Biochemist: The target is a bacterial DeoR-family transcriptional regulator: MAAKDRIQAIKQMVANDKKVTVSNLSGIFQVTEETIRRDLEKLEDEGFLTRTYGGAVLNTAMLTENIHFL

The starting binder is a nanobody, numbered sequentially along its chain: QVQLVESGGGSVQAGGSLRLSCAASGRTSSIDVMAWFRQAPGKERENVAVIFLRNGRTYYAESVKGRFTISRDNAKNTVYLQMNSLKPEDTAVYYCAAIIFLTGGPDKGGTITYWGQGTQVTVSS

Modelled complex:
Amino acid sequence: MAAKDRIQAIKQMVANDKKVTVSNLSGIFQVTEETIRRDLEKLEDEGFLTRTYGGAVLNTAMLTENIHFL
Amino acid sequence: QVQLVESGGGSVQAGGSLRLSCAASGRTSSIDVMAWFRQAPGKERENVAVIFLRNGRTYYAESVKGRFTISRDNAKNTVYLQMNSLKPEDTAVYYCAAIIFLTGGPDKGGTITYWGQGTQVTVSS
């Protein structure tokens, strides 16, 4: 899966589940944890999520944006 | 321990369809995610489709969205990949994977992944 597709899938997973872990994403996509950390860094820079120890959680402001999408 | 066996691969002309199956046996109740990967000659293995077994949510690579569907038959512990509108660039060995999430604290996480043997899909123009 190209990096863009993987990052889009991670974005959807965080929106649905509210949190993700680096280890689980690494296993799902079969990429290194370093690769997942870079993906999460990009999403954090966009304001979509907040990185945590070992993963990330949905930025609470994104719930409002999801409602507007509907 | 989990064993996975793929089937349903073969040769088909462009525009055709195939349905792959992945039968899981052993300690299947612990599986968190089932996924399909593929590897074309000279390329890295890539994720194609993912299904979360707890909630049935699915995710797809952009190159296959609208053409491929991942699904599960819980009664048989079997996961499927329905592949429609096949293109020559879909030619690859397709692998089924079962992923188990390990729990044990923030520093002790990880996954266990089981792989099938792979099944060849060849799409000719």
């Amino acid at each position: 899966m190209a990096a863009k597709d993987r990052i889009q899938a991670i974005k959807q997973m965080v929106a649905n589940d509210k949190k993700v872990t680096v280890s689980n994403l690494s296993g799902i996509f079969q990429v290194t944890e370093e690769t997942i950390r870079r993906d999460l860094e990009k999403l954090e820079d966009e304001g979509f999520l907040t990185r945590t120890y070992g993963g990330a959680v949905l930025n609470t402001a994104m719930l409002t944006e999801n409602i507007h999408f509907l | 321990q989990v064993q996975l066996v793929e089937s349903g691969g073969g040769s088909v002309q462009a525009g055709g369809s195939l349905r792959l199956s992945c039968a899981a046996s052993g300690r299947t109740s612990s599986i968190d995610v089932m996924a399909w990967f593929r590897q074309a000659p000279g390329k890295e293995r890539e994720n194609v489709a993912v299904i979360f077994l707890r909630n049935g949510r699915t995710y797809y690579a952009e190159s296959v969205k609208g053409r491929f569907t991942i699904s599960r038959d819980n009664a048989k512990n079997t996961v499927y990949l329905q592949m429609n509108s096949l293109k020559p660039e879909d030619t690859a060995v397709y692998y089924c994977a079962a992923i188990i999430f390990l729990t044990g604290g923030p520093d002790k996480g990880g996954t266990i992944t089981y792989w099938g043997q792979g099944t060849q899909v060849t799409v000719s123009s």

What does the site look like?

Structural biologist: It is mostly helical. Binder V33, V50, F52 and F101 gather around target I28, while binder R57 and Y59 reach the stretch from target Q12 to D17. All structures and binding outcomes here are computational estimates, not measurements. Each variant is compared with the parent, the best design up to that point.

Biochemist: Does V50->I improve complementarity with the target?

Structural biologist: Yes, predicted binding improves. In CDR2, valine touches only target I28, whereas isoleucine also reaches F29, its extra carbon probably filling out this hydrophobic patch. Binder N47 also gains a backbone hydrogen bond with target M1. This becomes the parent.

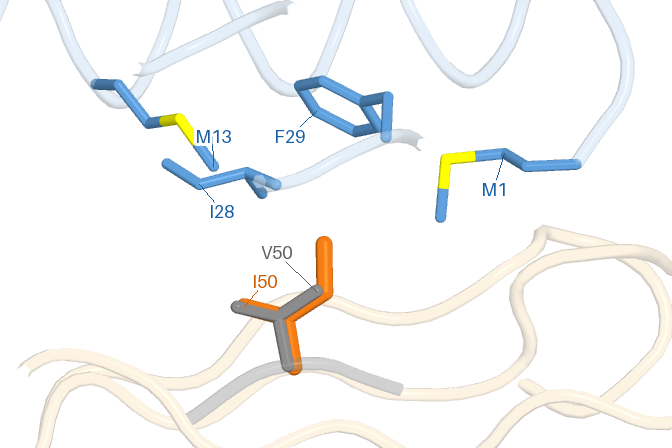
V50->I near target M1, M13, I28 and F29, with the old side chain gray, the new one orange and target residues blue. Here and below, any dashes link polar atoms that lie close in one sampled model; a bond that most other predictions lack is treated as absent in the text.

Biochemist: What's the likely effect of I50->A/R57->T?

Structural biologist: Likely a large loss in binding, with no reliable bound arrangement. In the parent, I50 covers target I28 and F29, and R57 lies against target N16 and forms a salt bridge with D17. Alanine is much smaller and threonine is uncharged, so either could be responsible.

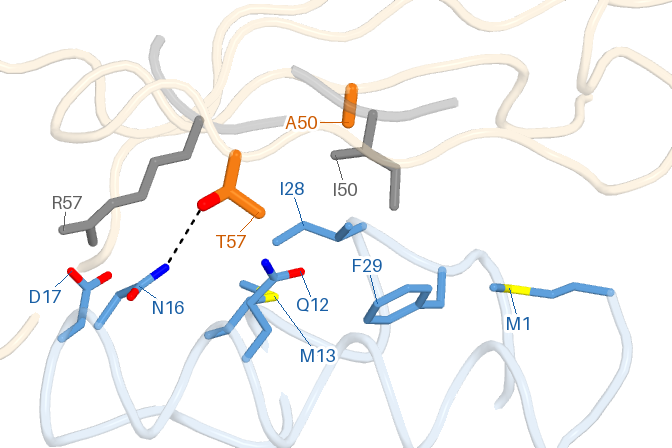
I50->A/R57->T with target N16, D17, I28 and F29.

Biochemist: How does T113->D change affinity?

Structural biologist: It probably lowers it sharply, and the complex becomes uncertain. This CDR3 threonine hydrogen-bonds to target Q30. Aspartate cannot donate a hydrogen bond as the hydroxyl can, and its charge may be costly to bury.

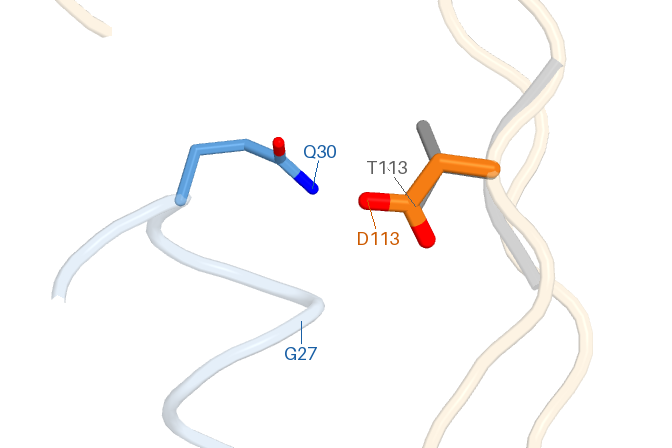
T113->D laid onto the parent's pose, beside target G27 and Q30.

Biochemist: Does N55->R/F101->Q retain less affinity than the parent?

Structural biologist: Yes, it is predicted to retain less. In CDR2, N55 only grazes target D17, and arginine finds no lasting partner. In CDR3, F101 rests on target N24 and I28, but glutamine keeps only N24. Binder I99 also leaves target G27. Lost hydrophobic cover is a plausible cause, though the substitutions aren't separated.

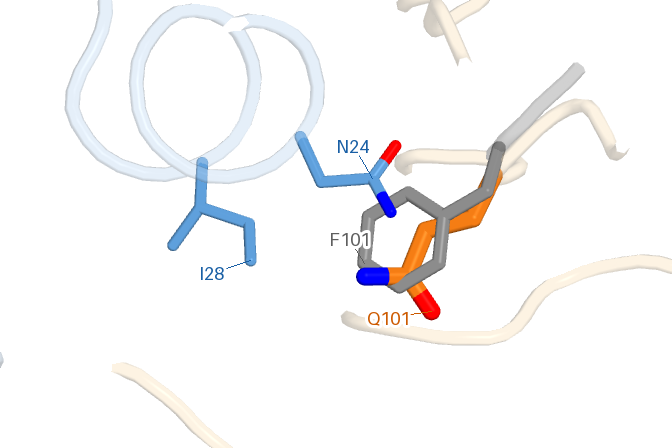
F101->Q with target N24 and I28.

Biochemist: Is T111->S a weaker or stronger partner?

Structural biologist: Much weaker, it appears. The CDR3 threonine sits against target G27, while serine merely brushes S23 and G27. Backbone hydrogen bonds from binder N47 to target M1 and binder E62 to target D5 also disappear. Glycine leaves the helix surface exposed, and threonine's methyl may help seat the binder there.

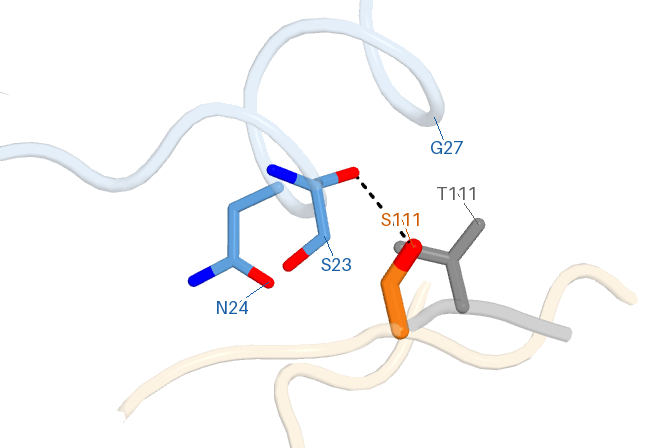
T111->S with target S23, N24 and G27.

Biochemist: Does V33->Y/F101->I enhance binding?

Structural biologist: No, it greatly reduces predicted binding, leaving no credible docking. Both original residues touch target I28, V33 from CDR1. Tyrosine might crowd that spot, or isoleucine might fail to replace the flat ring.

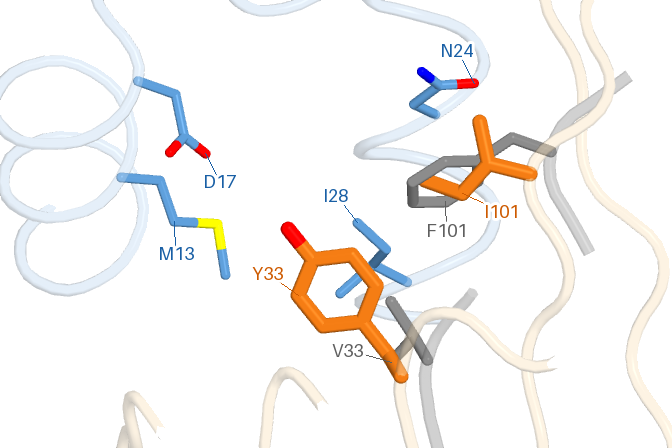
V33->Y/F101->I with target M13, D17, N24 and I28.

Biochemist: Does Y59->G improve the fit?

Structural biologist: No, modelled binding worsens greatly, and the binder has no dependable placement. The CDR2 tyrosine spans target A9, Q12 and M13 and hydrogen-bonds to N16. Glycine offers none of that and may also loosen the strand.

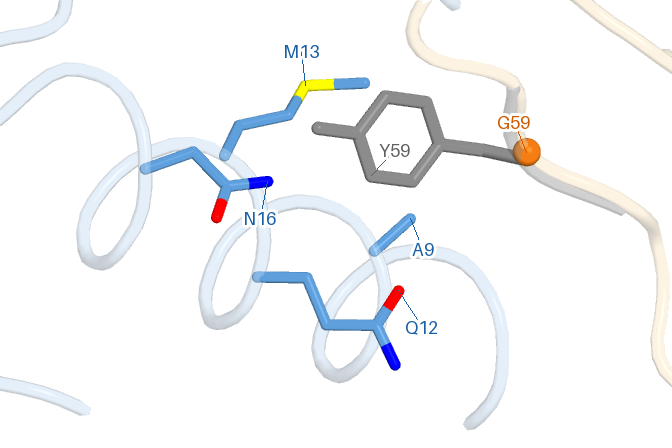
Y59->G laid onto the parent's pose, with target A9, Q12, M13 and N16.

Biochemist: What should we expect from F101->Y?

Structural biologist: Likely a large loss in binding. The ring still meets target N24 and I28, and binder I99 shifts from target G27 to I28. The added hydroxyl may disturb the local fit, but these contacts hardly explain so large a drop.

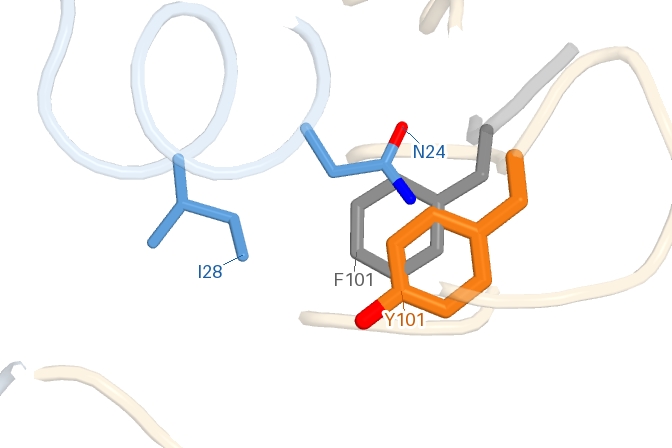
F101->Y with target N24 and I28.

Biochemist: How does G105->P/G110->S affect affinity?

Structural biologist: It probably raises it. Position 105 has no persistent target contact before or after, and position 110 skims target S23 and N24 either way, so contacts don't explain the gain. Replacing two glycines might stiffen CDR3 in a useful shape. Both substitutions join I50 in the new parent.

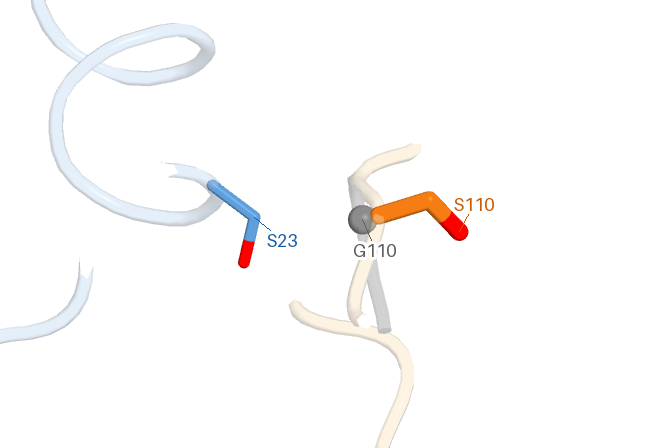
G110->S beside target S23.

Biochemist: Does F101->H hold less affinity than that parent?

Structural biologist: Yes, far less by prediction, with no trustworthy complex. Histidine is smaller and more polar than phenylalanine, and presumably a poorer cover for target N24 and the hydrophobic I28.

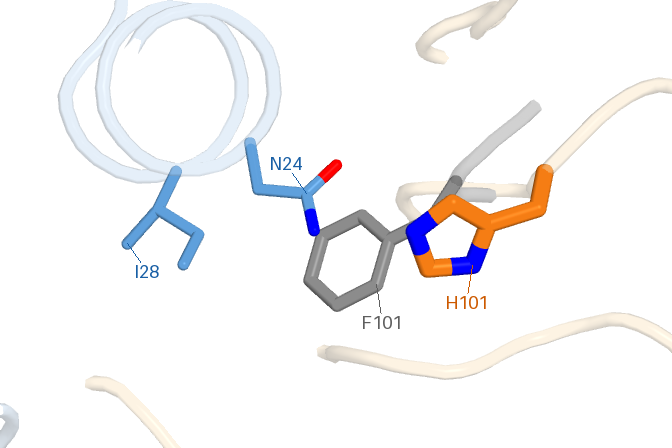
F101->H laid onto the parent's pose, with target N24 and I28.

Biochemist: Is P106->D/S110->D weaker or stronger?

Structural biologist: Much weaker, it appears. Binder P106 loses its faint touch on target G54, position 110 still skims S23 and N24, and binder D107 comes away from target Y53. Two more negative charges near D107 could reshape CDR3, as could losing the proline.

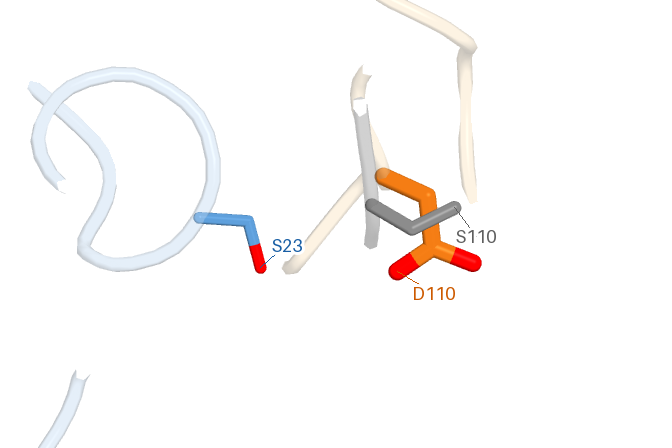
S110->D beside target S23.

Biochemist: Does F101->R/D107->L enhance binding?

Structural biologist: No, computed binding falls steeply, and no convincing complex forms. Arginine brings charge to where F101 meets target N24 and I28, while leucine replaces the aspartate lying against target Y53. Their effects can't be separated.

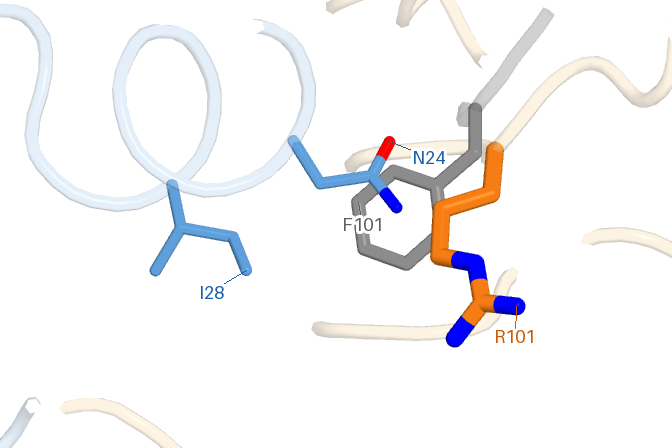
F101->R with target N24 and I28.

Biochemist: Does F101->Y/D107->S improve complementarity?

Structural biologist: No, predicted binding worsens. Tyrosine keeps the contacts with target N24 and I28, but serine loses Y53. The drop is milder than with F101->Y alone, though the parents differ, so serine can't be credited with a rescue.

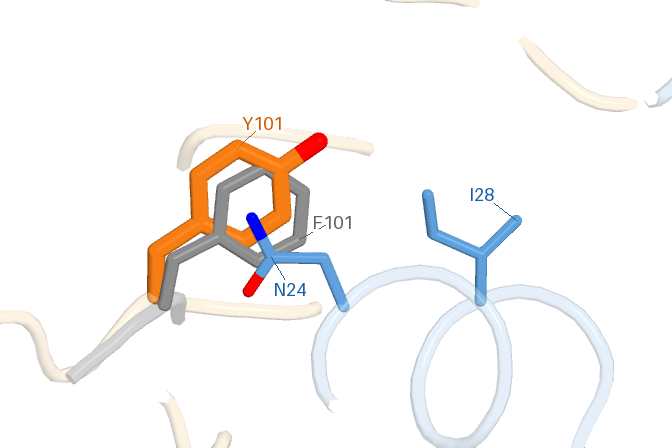
F101->Y with target N24 and I28.

Biochemist: What's the likely effect of I99->L?

Structural biologist: Likely a large loss in binding. In CDR3, isoleucine touches target G27, and leucine adds I28. New hydrogen bonds link binder N47 to the backbone of target I28, and the backbones of binder G109 and S110 to target S23. However, binder V33 loses I28. Leucine's different branching may rearrange the central cluster, which suggests that added contacts need not mean a better fit.

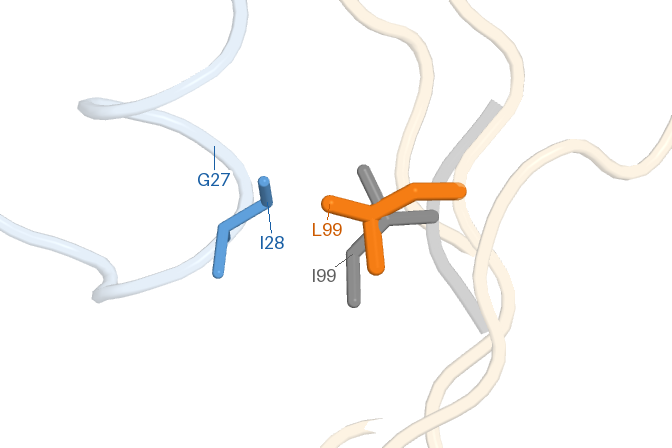
I99->L with target G27 and I28.

Biochemist: How does S110->D alone change affinity?

Structural biologist: It probably lowers it substantially. Both residues only brush target S23 and N24, so the contacts give no explanation. A carboxylate may be poorly accommodated here, which could also account for the result with P106->D/S110->D.

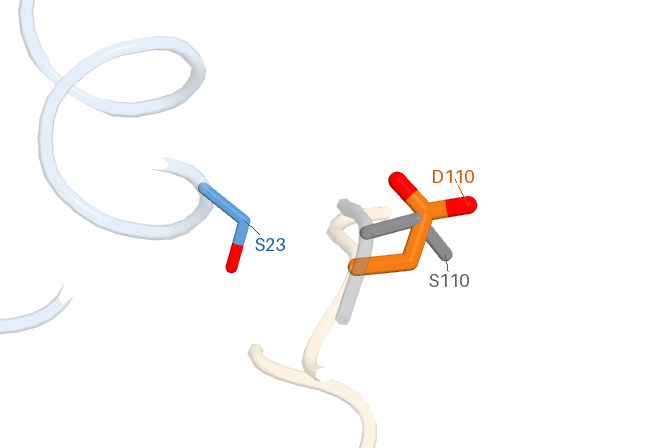
S110->D beside target S23.

Biochemist: Does R57->V/F101->A retain less affinity than the parent?

Structural biologist: Yes, far less is expected, and the binder's placement becomes unreliable. Valine cannot make arginine's salt bridge to target D17 and has less reach toward N16, while alanine removes the ring over N24 and I28. Either loss could matter.

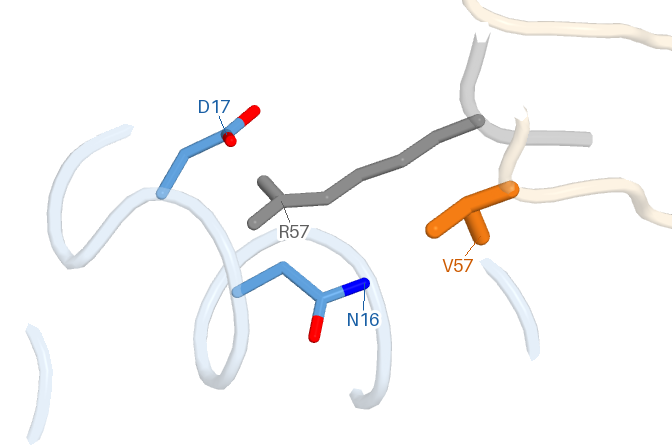
R57->V with target N16 and D17.

Biochemist: Is N55->D/S110->G a weaker or stronger partner?

Structural biologist: Stronger, it appears. The light contact at position 55 moves from target D17 to N16, and the restored glycine skims S23 and N24 as serine does. Binder E46 gains a hydrogen bond to the backbone of target M1, while binder Y59 loses its bond to N16. These shifts don't clearly explain the gain or assign it to either substitution. Both are kept.

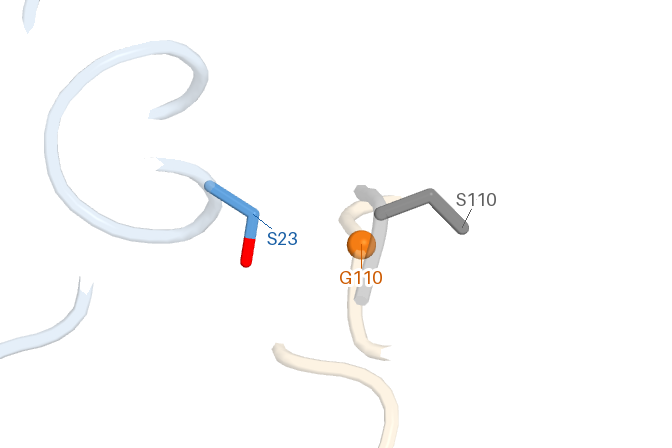
S110->G beside target S23.

Biochemist: Which design is best overall?

Structural biologist: That last variant, V50->I/N55->D/G105->P relative to the start. It is predicted to bind far better than the starting nanobody, and its interface is modelled with confidence.

Its sequence is: QVQLVESGGGSVQAGGSLRLSCAASGRTSSIDVMAWFRQAPGKERENVAIIFLRDGRTYYAESVKGRFTISRDNAKNTVYLQMNSLKPEDTAVYYCAAIIFLTGPPDKGGTITYWGQGTQVTVSS

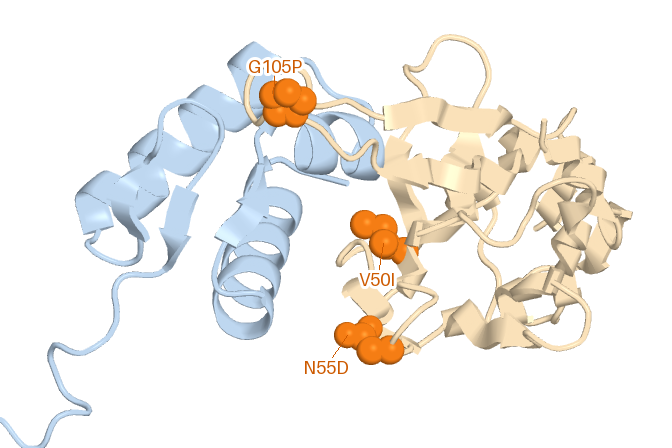
The whole final complex, with the target pale blue, the binder pale orange and side chains that differ from the start as orange spheres.

Biochemist: So what does this target want from a binder?

Structural biologist: The predictions favor a closely fitted hydrophobic cluster around target I28, made of binder V33, I50, F52 and F101, with I50 also reaching target F29. They favor phenylalanine at 101, the beta-branched I99 and T111 against target G27, and T113's hydroxyl by target Q30. Binder Y59 supplies a ring across target A9, Q12 and M13. Binder R57 pairs with target D17 and binder D107 meets target Y53, though neither is changed on its own.

At the margins, D55 and P105 belong to the best design, but each arrives with a second substitution, and position 110 accepts glycine or serine. The predictions argue against aspartate at 110 or 113, stripping the ring from 59, and more polar rings at 101. Near target G27 and I28, even swaps as modest as I99->L and T111->S are predicted to cost a great deal.